# Fitting an antibody to a patchwork of charges

A surface that mixes acids and bases poses an awkward problem: a charge that attracts one side chain may repel its neighbor. This site on the MGS-like domain of the carbamoyl phosphate synthase large chain from Streptococcus pneumoniae is such a surface, with an aspartate-rich loop beside helices bearing arginine, lysine and glutamate.

Target sequence: LHLPTFGNVVFTIADDAKEEALNLARRFQNIGYGILATEGTAAFFASHGLQAQPVGKIGDDDKDIPSFVRKGRIQAIINTVGTKRTADEDGEQIRRSAIEHGVPLFTALDTANAMLKVLESRSFVTEAI

Starting antibody Fv: VH: QVQLQESGPGLVKPSETLSLTCTVSGFSVNEYDVHWVRQAPGKGLEWLGVIYDDGGTEYNTPFTSRLTISVDTSKNQFSLKLSSVTAADTAVYYCARTYKRALGHWGQGTLVTVSS VL: EIVLTQSPDFQSVTPKEKVTITCRASQSVFKLLHWYQQKPDQSPKLLIKHISELESGIPSRFSGSGSGTDFTLTINSLEAEDAATYYCQQSDSRPLTFGQGTKLEIK

All structures and binding outcomes here were predicted by computer, and none was measured. H: and L: mark the antibody's heavy and light chains, and unprefixed residues belong to the target. Numbering runs sequentially along each chain. Each trial was compared with the baseline, the best design up to that point.

## CDR-H2 and the basic patch

Trial 1 made the swap H:D53N, and predicted binding weakened. H:Asp53 had formed salt bridges with Lys71 and Arg73. The variant could not be placed reliably, but asparagine plausibly gave up that attraction while offering little in exchange.

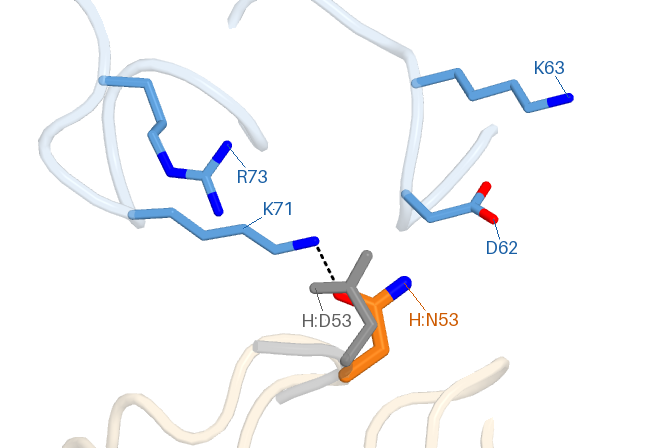
H:D53N near Lys71 and Arg73, with the old side chain in gray, the new one in orange and target residues in blue. Dashes in these pictures mark polar contacts in a single prediction; the text goes by what most predictions agree on, which may be fewer bonds.

## The light chain and the acidic loop

With L:F30K in trial 2, the antibody's modelled hold loosened. L:Phe30 had rested against Glu89, Glu92, Gln93 and Arg96. Lysine might seem a natural partner for the glutamates, but its position was left uncertain. A broad ring may suit the carbon stems of these long side chains better than a flexible cation does.

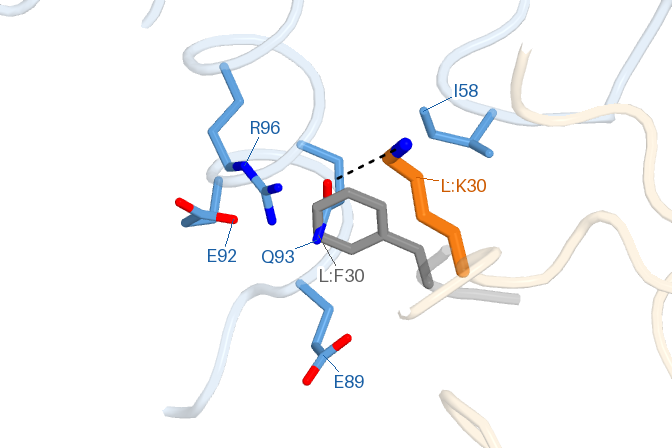
L:F30K beside Glu89, Glu92, Gln93 and Arg96.

Trial 3, H:T98R + L:F30L, was computed to destabilize binding. It removed the same ring along with H:Thr98, which had been hydrogen-bonded to Asp62. Leucine offers less flat surface, and arginine is much longer than threonine. With no dependable structure, neither swap could be singled out.

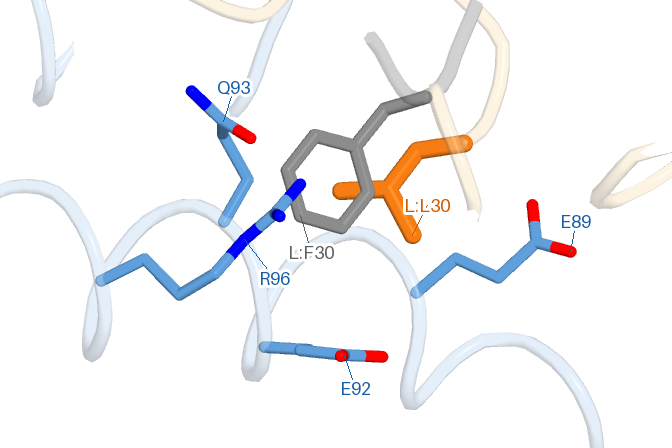
L:F30L with Glu89, Glu92, Gln93 and Arg96.

Trial 4 combined H:D33W + L:K31W + L:D92Q, for a predicted loss. H:Asp33 had paired with Lys71 and L:Asp92 with Arg96, while L:Lys31 had hydrogen-bonded to the backbone of Ile58. The new arrangement was unresolved, though neutral replacements could not have kept those salt bridges.

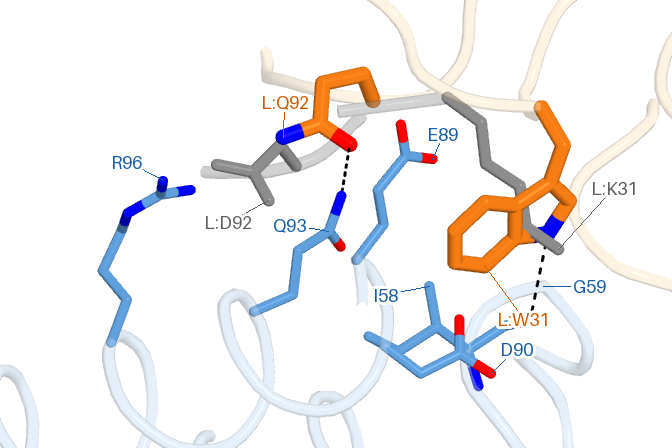
L:K31W + L:D92Q among Ile58, Glu89, Gln93 and Arg96.

In trial 5, L:R94G was predicted to strengthen binding. L:Arg94 had lain against Arg70, bringing positive charges together, whereas glycine only grazed that residue. In this setting, relief from repulsion probably outweighed the lost packing. The variant became the baseline.

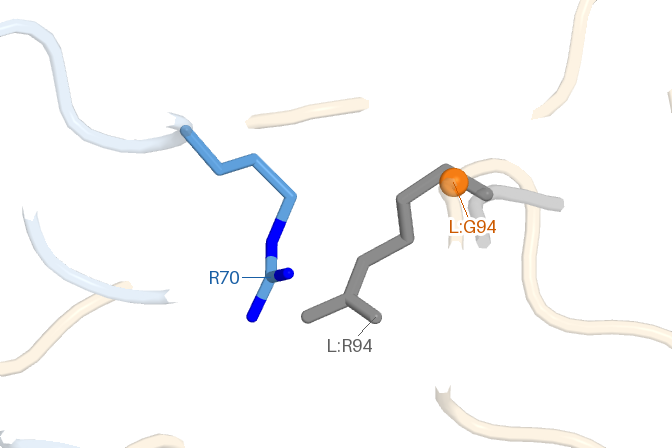
L:R94G next to Arg70.

According to the model, trial 6, H:R101G + L:F30R + L:K31R, likely diminished binding by a wide margin. H:Arg101 had lain along Gly59, Asp61 and Asp64, with a salt bridge to Asp64 and a hydrogen bond to Ser67. Glycine could supply none of that side-chain chemistry. The L:Phe30 ring went too, while L:Lys31 had only brushed Glu89 in this baseline. No trustworthy geometry emerged to apportion the damage.

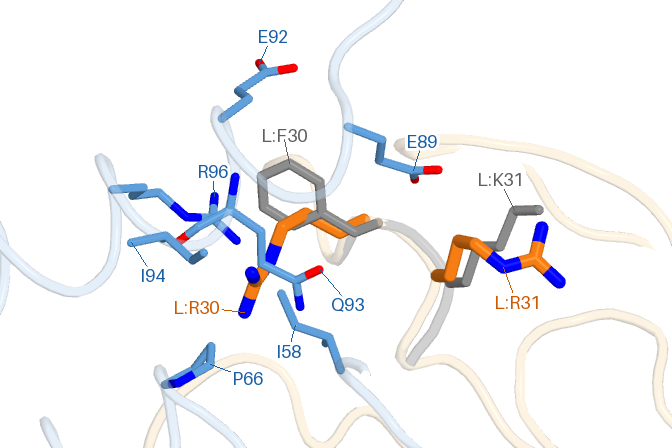
L:F30R + L:K31R laid onto the earlier design's pose, near Ile58, Glu89, Glu92 and Arg96.

For trial 7, H:E31Q + H:Y32K + H:T98R, predicted binding fell far below the baseline. H:Glu31 and H:Tyr32 had made only marginal contact with Lys63 and Asp62, respectively, and the replacements could not be located with confidence. As in trial 3, the threonine hydrogen bond to Asp62 was sacrificed, which suggested a preference for a small polar residue without proving it.

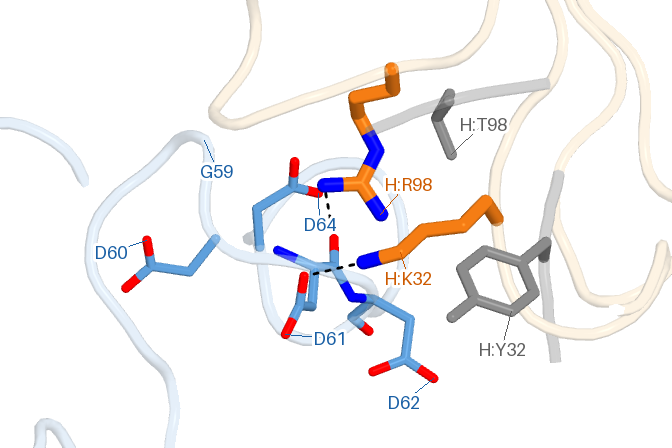
H:T98R + H:Y32K by the loop containing Asp60, Asp61, Asp62 and Asp64.

## The heavy chain between Arg70 and Asp62

With H:Y52F + H:G56A + L:G94R in trial 8, the predicted hold tightened. H:Tyr52 had leaned on Lys71, but phenylalanine, lacking the hydroxyl, settled against Arg70. H:Ala56 and the restored L:Arg94 only skimmed Arg70, which gained salt bridges to H:Asp53 and H:Asp54. H:Tyr32 also closed in on Asp62, while the bridges from H:Asp33 to Lys71 and from H:Asp53 to Arg73 disappeared.

The acids around Arg70 may have made L:Arg94 easier to accommodate, although no swap was isolated. All were carried forward, undoing trial 5.

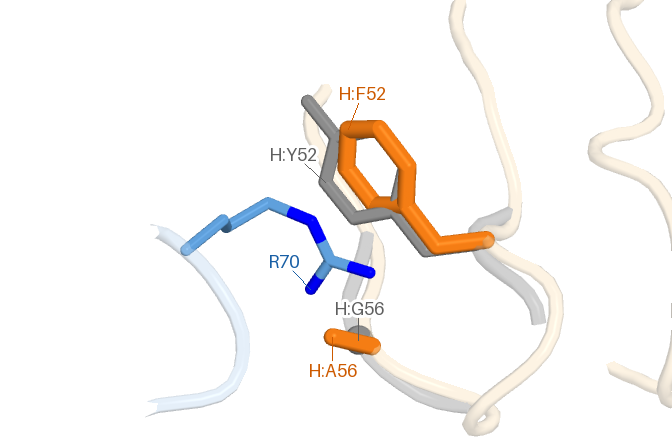
H:Y52F + H:G56A near Arg70, with the old binder laid onto the new pose.

Trial 9, H:Y32H + H:V34L + H:F52D, came out as destabilizing for modelled binding. H:Asp52 formed a salt bridge with Arg70 and touched Lys71, but H:Asp53 and H:Asp54 lost their bridges to Arg70, and L:Arg94 again sat close to its positive charge. The adjacent acids may have been competing for one partner. H:His32 made less contact with Asp62 than tyrosine had, and H:Leu34, like the valine before it, had no lasting target contact.

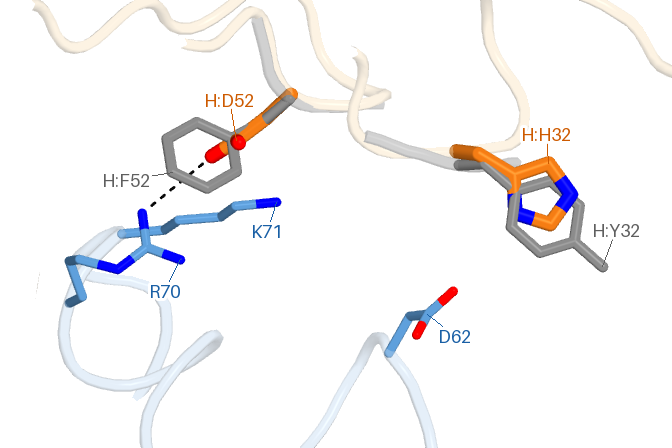
H:F52D + H:Y32H with Asp62, Arg70 and Lys71, the old binder laid onto the new pose.

Trial 10, H:E31Q + H:K100R, was a large computed loss. H:Lys100 had nestled against Asp60 and Asp61. Arginine kept the backbone hydrogen bond to Asp62 and added a bond to the backbone of Gly59, but left those packing contacts behind. H:Gln31 was as peripheral to Lys63 as glutamate had been. Lysine may fit this acidic loop better, though the lost charge of H:Glu31 could also have mattered.

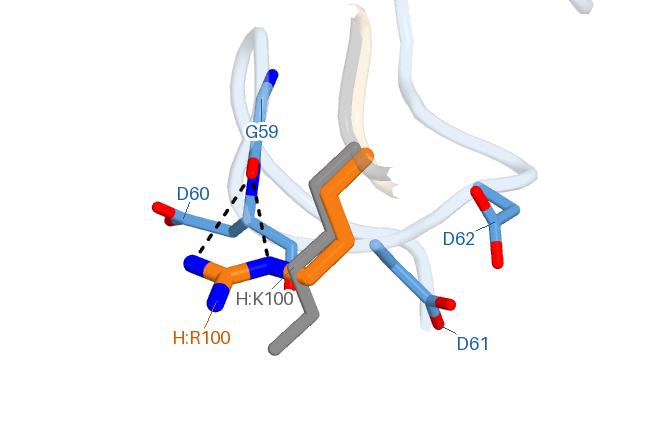
H:K100R alongside Gly59, Asp60, Asp61 and Asp62.

In trial 11, H:F52D + L:Q27Y was predicted to weaken binding. H:Asp52 again bridged to Arg70 while H:Asp53 and H:Asp54 let go of it. H:Asp33 regained Lys71 but also pressed close to the like-charged Asp62, from which H:Tyr32 withdrew. Neither L:Gln27 nor its replacement engaged the target steadily.

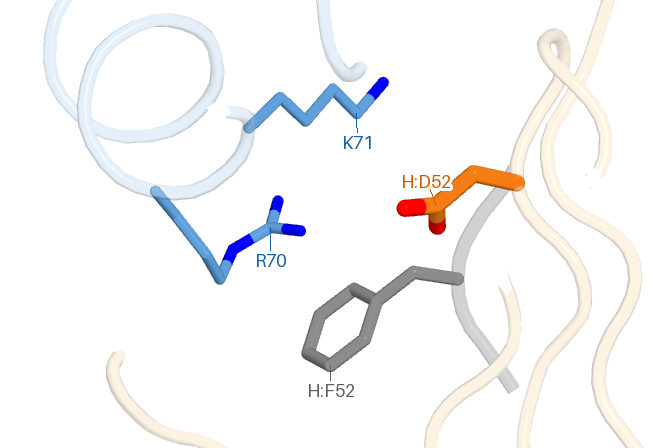
H:F52D facing Arg70 and Lys71.

The model indicated that trial 12, H:F52D + H:D53W + L:Q27Y, likely enhanced binding. H:Trp53 gave up the aspartate's salt bridges to Arg70 and Lys71 and spread across Asp62, Lys63, Phe68 and Lys71. H:Asp52 took over both bridges, and L:Tyr27 reached Arg96. H:Asp33 gained a backbone hydrogen bond to Asp62, despite their like charges.

Only H:D53W separated this variant from trial 11, so tryptophan made the difference in this background. A reasonable reading is a division of labor, with one position pairing charges and the next covering surface. The whole set entered the baseline.

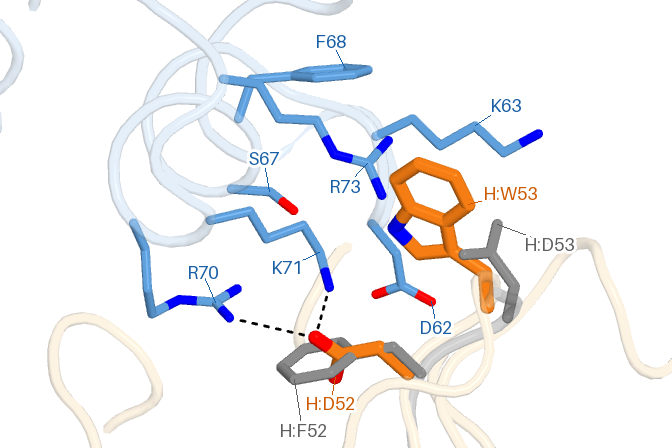
H:D53W + H:F52D among Lys63, Phe68, Arg70 and Lys71, with the old binder laid onto the new pose.

Trial 13 introduced H:Y32H + H:V34L, and predicted binding improved. H:His32 had only glancing contact with Asp62, as did the tyrosine it replaced, and H:Leu34 stayed off the target. H:Arg101 gained a backbone hydrogen bond to Asp62 as H:Asp33 lost its own, and H:Trp53 eased away from Lys71. These contacts did not clearly explain the gain. The pair, earlier part of the unsuccessful trial 9, was kept.

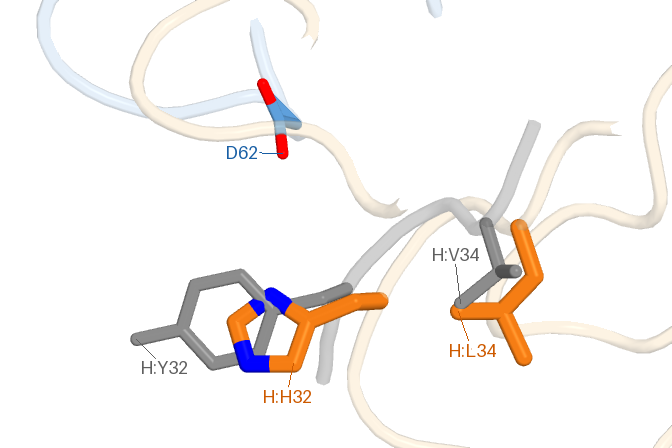
H:Y32H + H:V34L shown with Asp62.

## The aspartates facing Arg73 and Arg96

With H:D54F + L:D92S in trial 14, the computed hold loosened sharply. H:Asp54 had bridged to Lys71 and Arg73, whereas phenylalanine merely lay against Lys71. L:Asp92 had a salt bridge to Arg96 and a hydrogen bond to Gln93, whereas serine managed only a hydrogen bond to Arg96. Losing charge pairs on both chains probably explained the drop, though each swap's share was unknown.

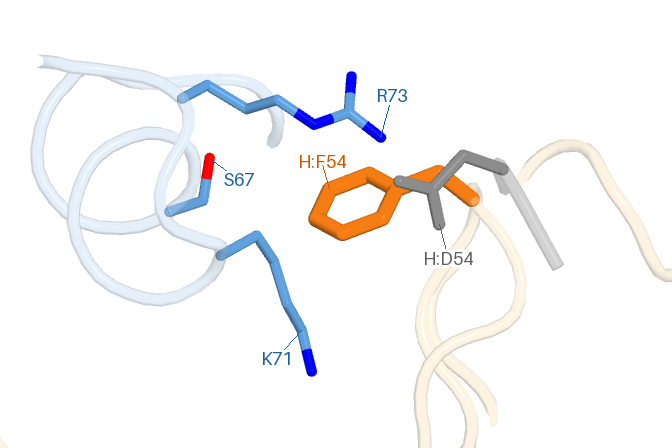
H:D54F near Ser67, Lys71 and Arg73.

## The whole interface

The best design came from trial 13 and was predicted to bind far better than the start, with a confidently modelled interface. Relative to the starting antibody, it carried H:Y32H + H:V34L + H:Y52D + H:D53W + H:G56A + L:Q27Y.

Final sequence: VH: QVQLQESGPGLVKPSETLSLTCTVSGFSVNEHDLHWVRQAPGKGLEWLGVIDWDGATEYNTPFTSRLTISVDTSKNQFSLKLSSVTAADTAVYYCARTYKRALGHWGQGTLVTVSS VL: EIVLTQSPDFQSVTPKEKVTITCRASYSVFKLLHWYQQKPDQSPKLLIKHISELESGIPSRFSGSGSGTDFTLTINSLEAEDAATYYCQQSDSRPLTFGQGTKLEIK

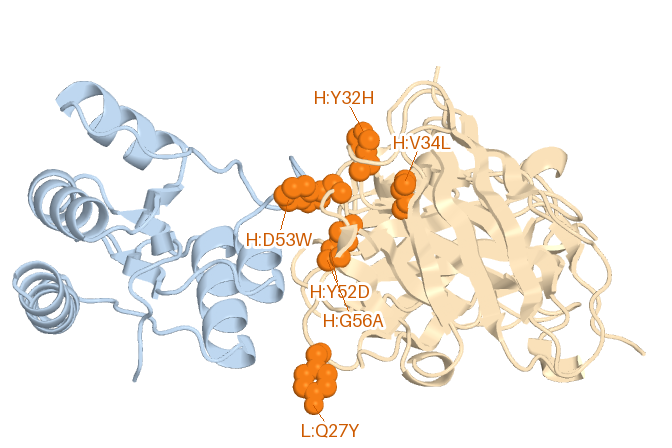
The final complex, with the target in pale blue, the binder in pale orange and side chains that differ from the start as orange spheres.

The predictions favor acids opposite the target's bases: H:Asp52 for Arg70 and Lys71, H:Asp54 for Lys71 and Arg73, and L:Asp92 for Arg96. Beside these they favor aromatic surface, with H:Trp53 against Lys63 and Phe68, and L:Phe30 across Glu92, Gln93 and Arg96. Along the acidic loop they favor keeping the small hydroxyl side chain of H:Thr98 for Asp62, the positive H:Arg101 for Asp64, and H:Lys100, although these were changed only in combinations.

They argue against removing a salt bridge with little in return, putting a cation in place of L:Phe30, or lining up aspartates at all of heavy-chain positions 52 to 54. Like charges deserve attention but can be tolerated, since the best design still had L:Arg94 near Arg70 and H:Asp33 near Asp62. Above all, the predictions favor choosing neighbors together: H:Asp52 appeared in an improved design only with H:Trp53 beside it.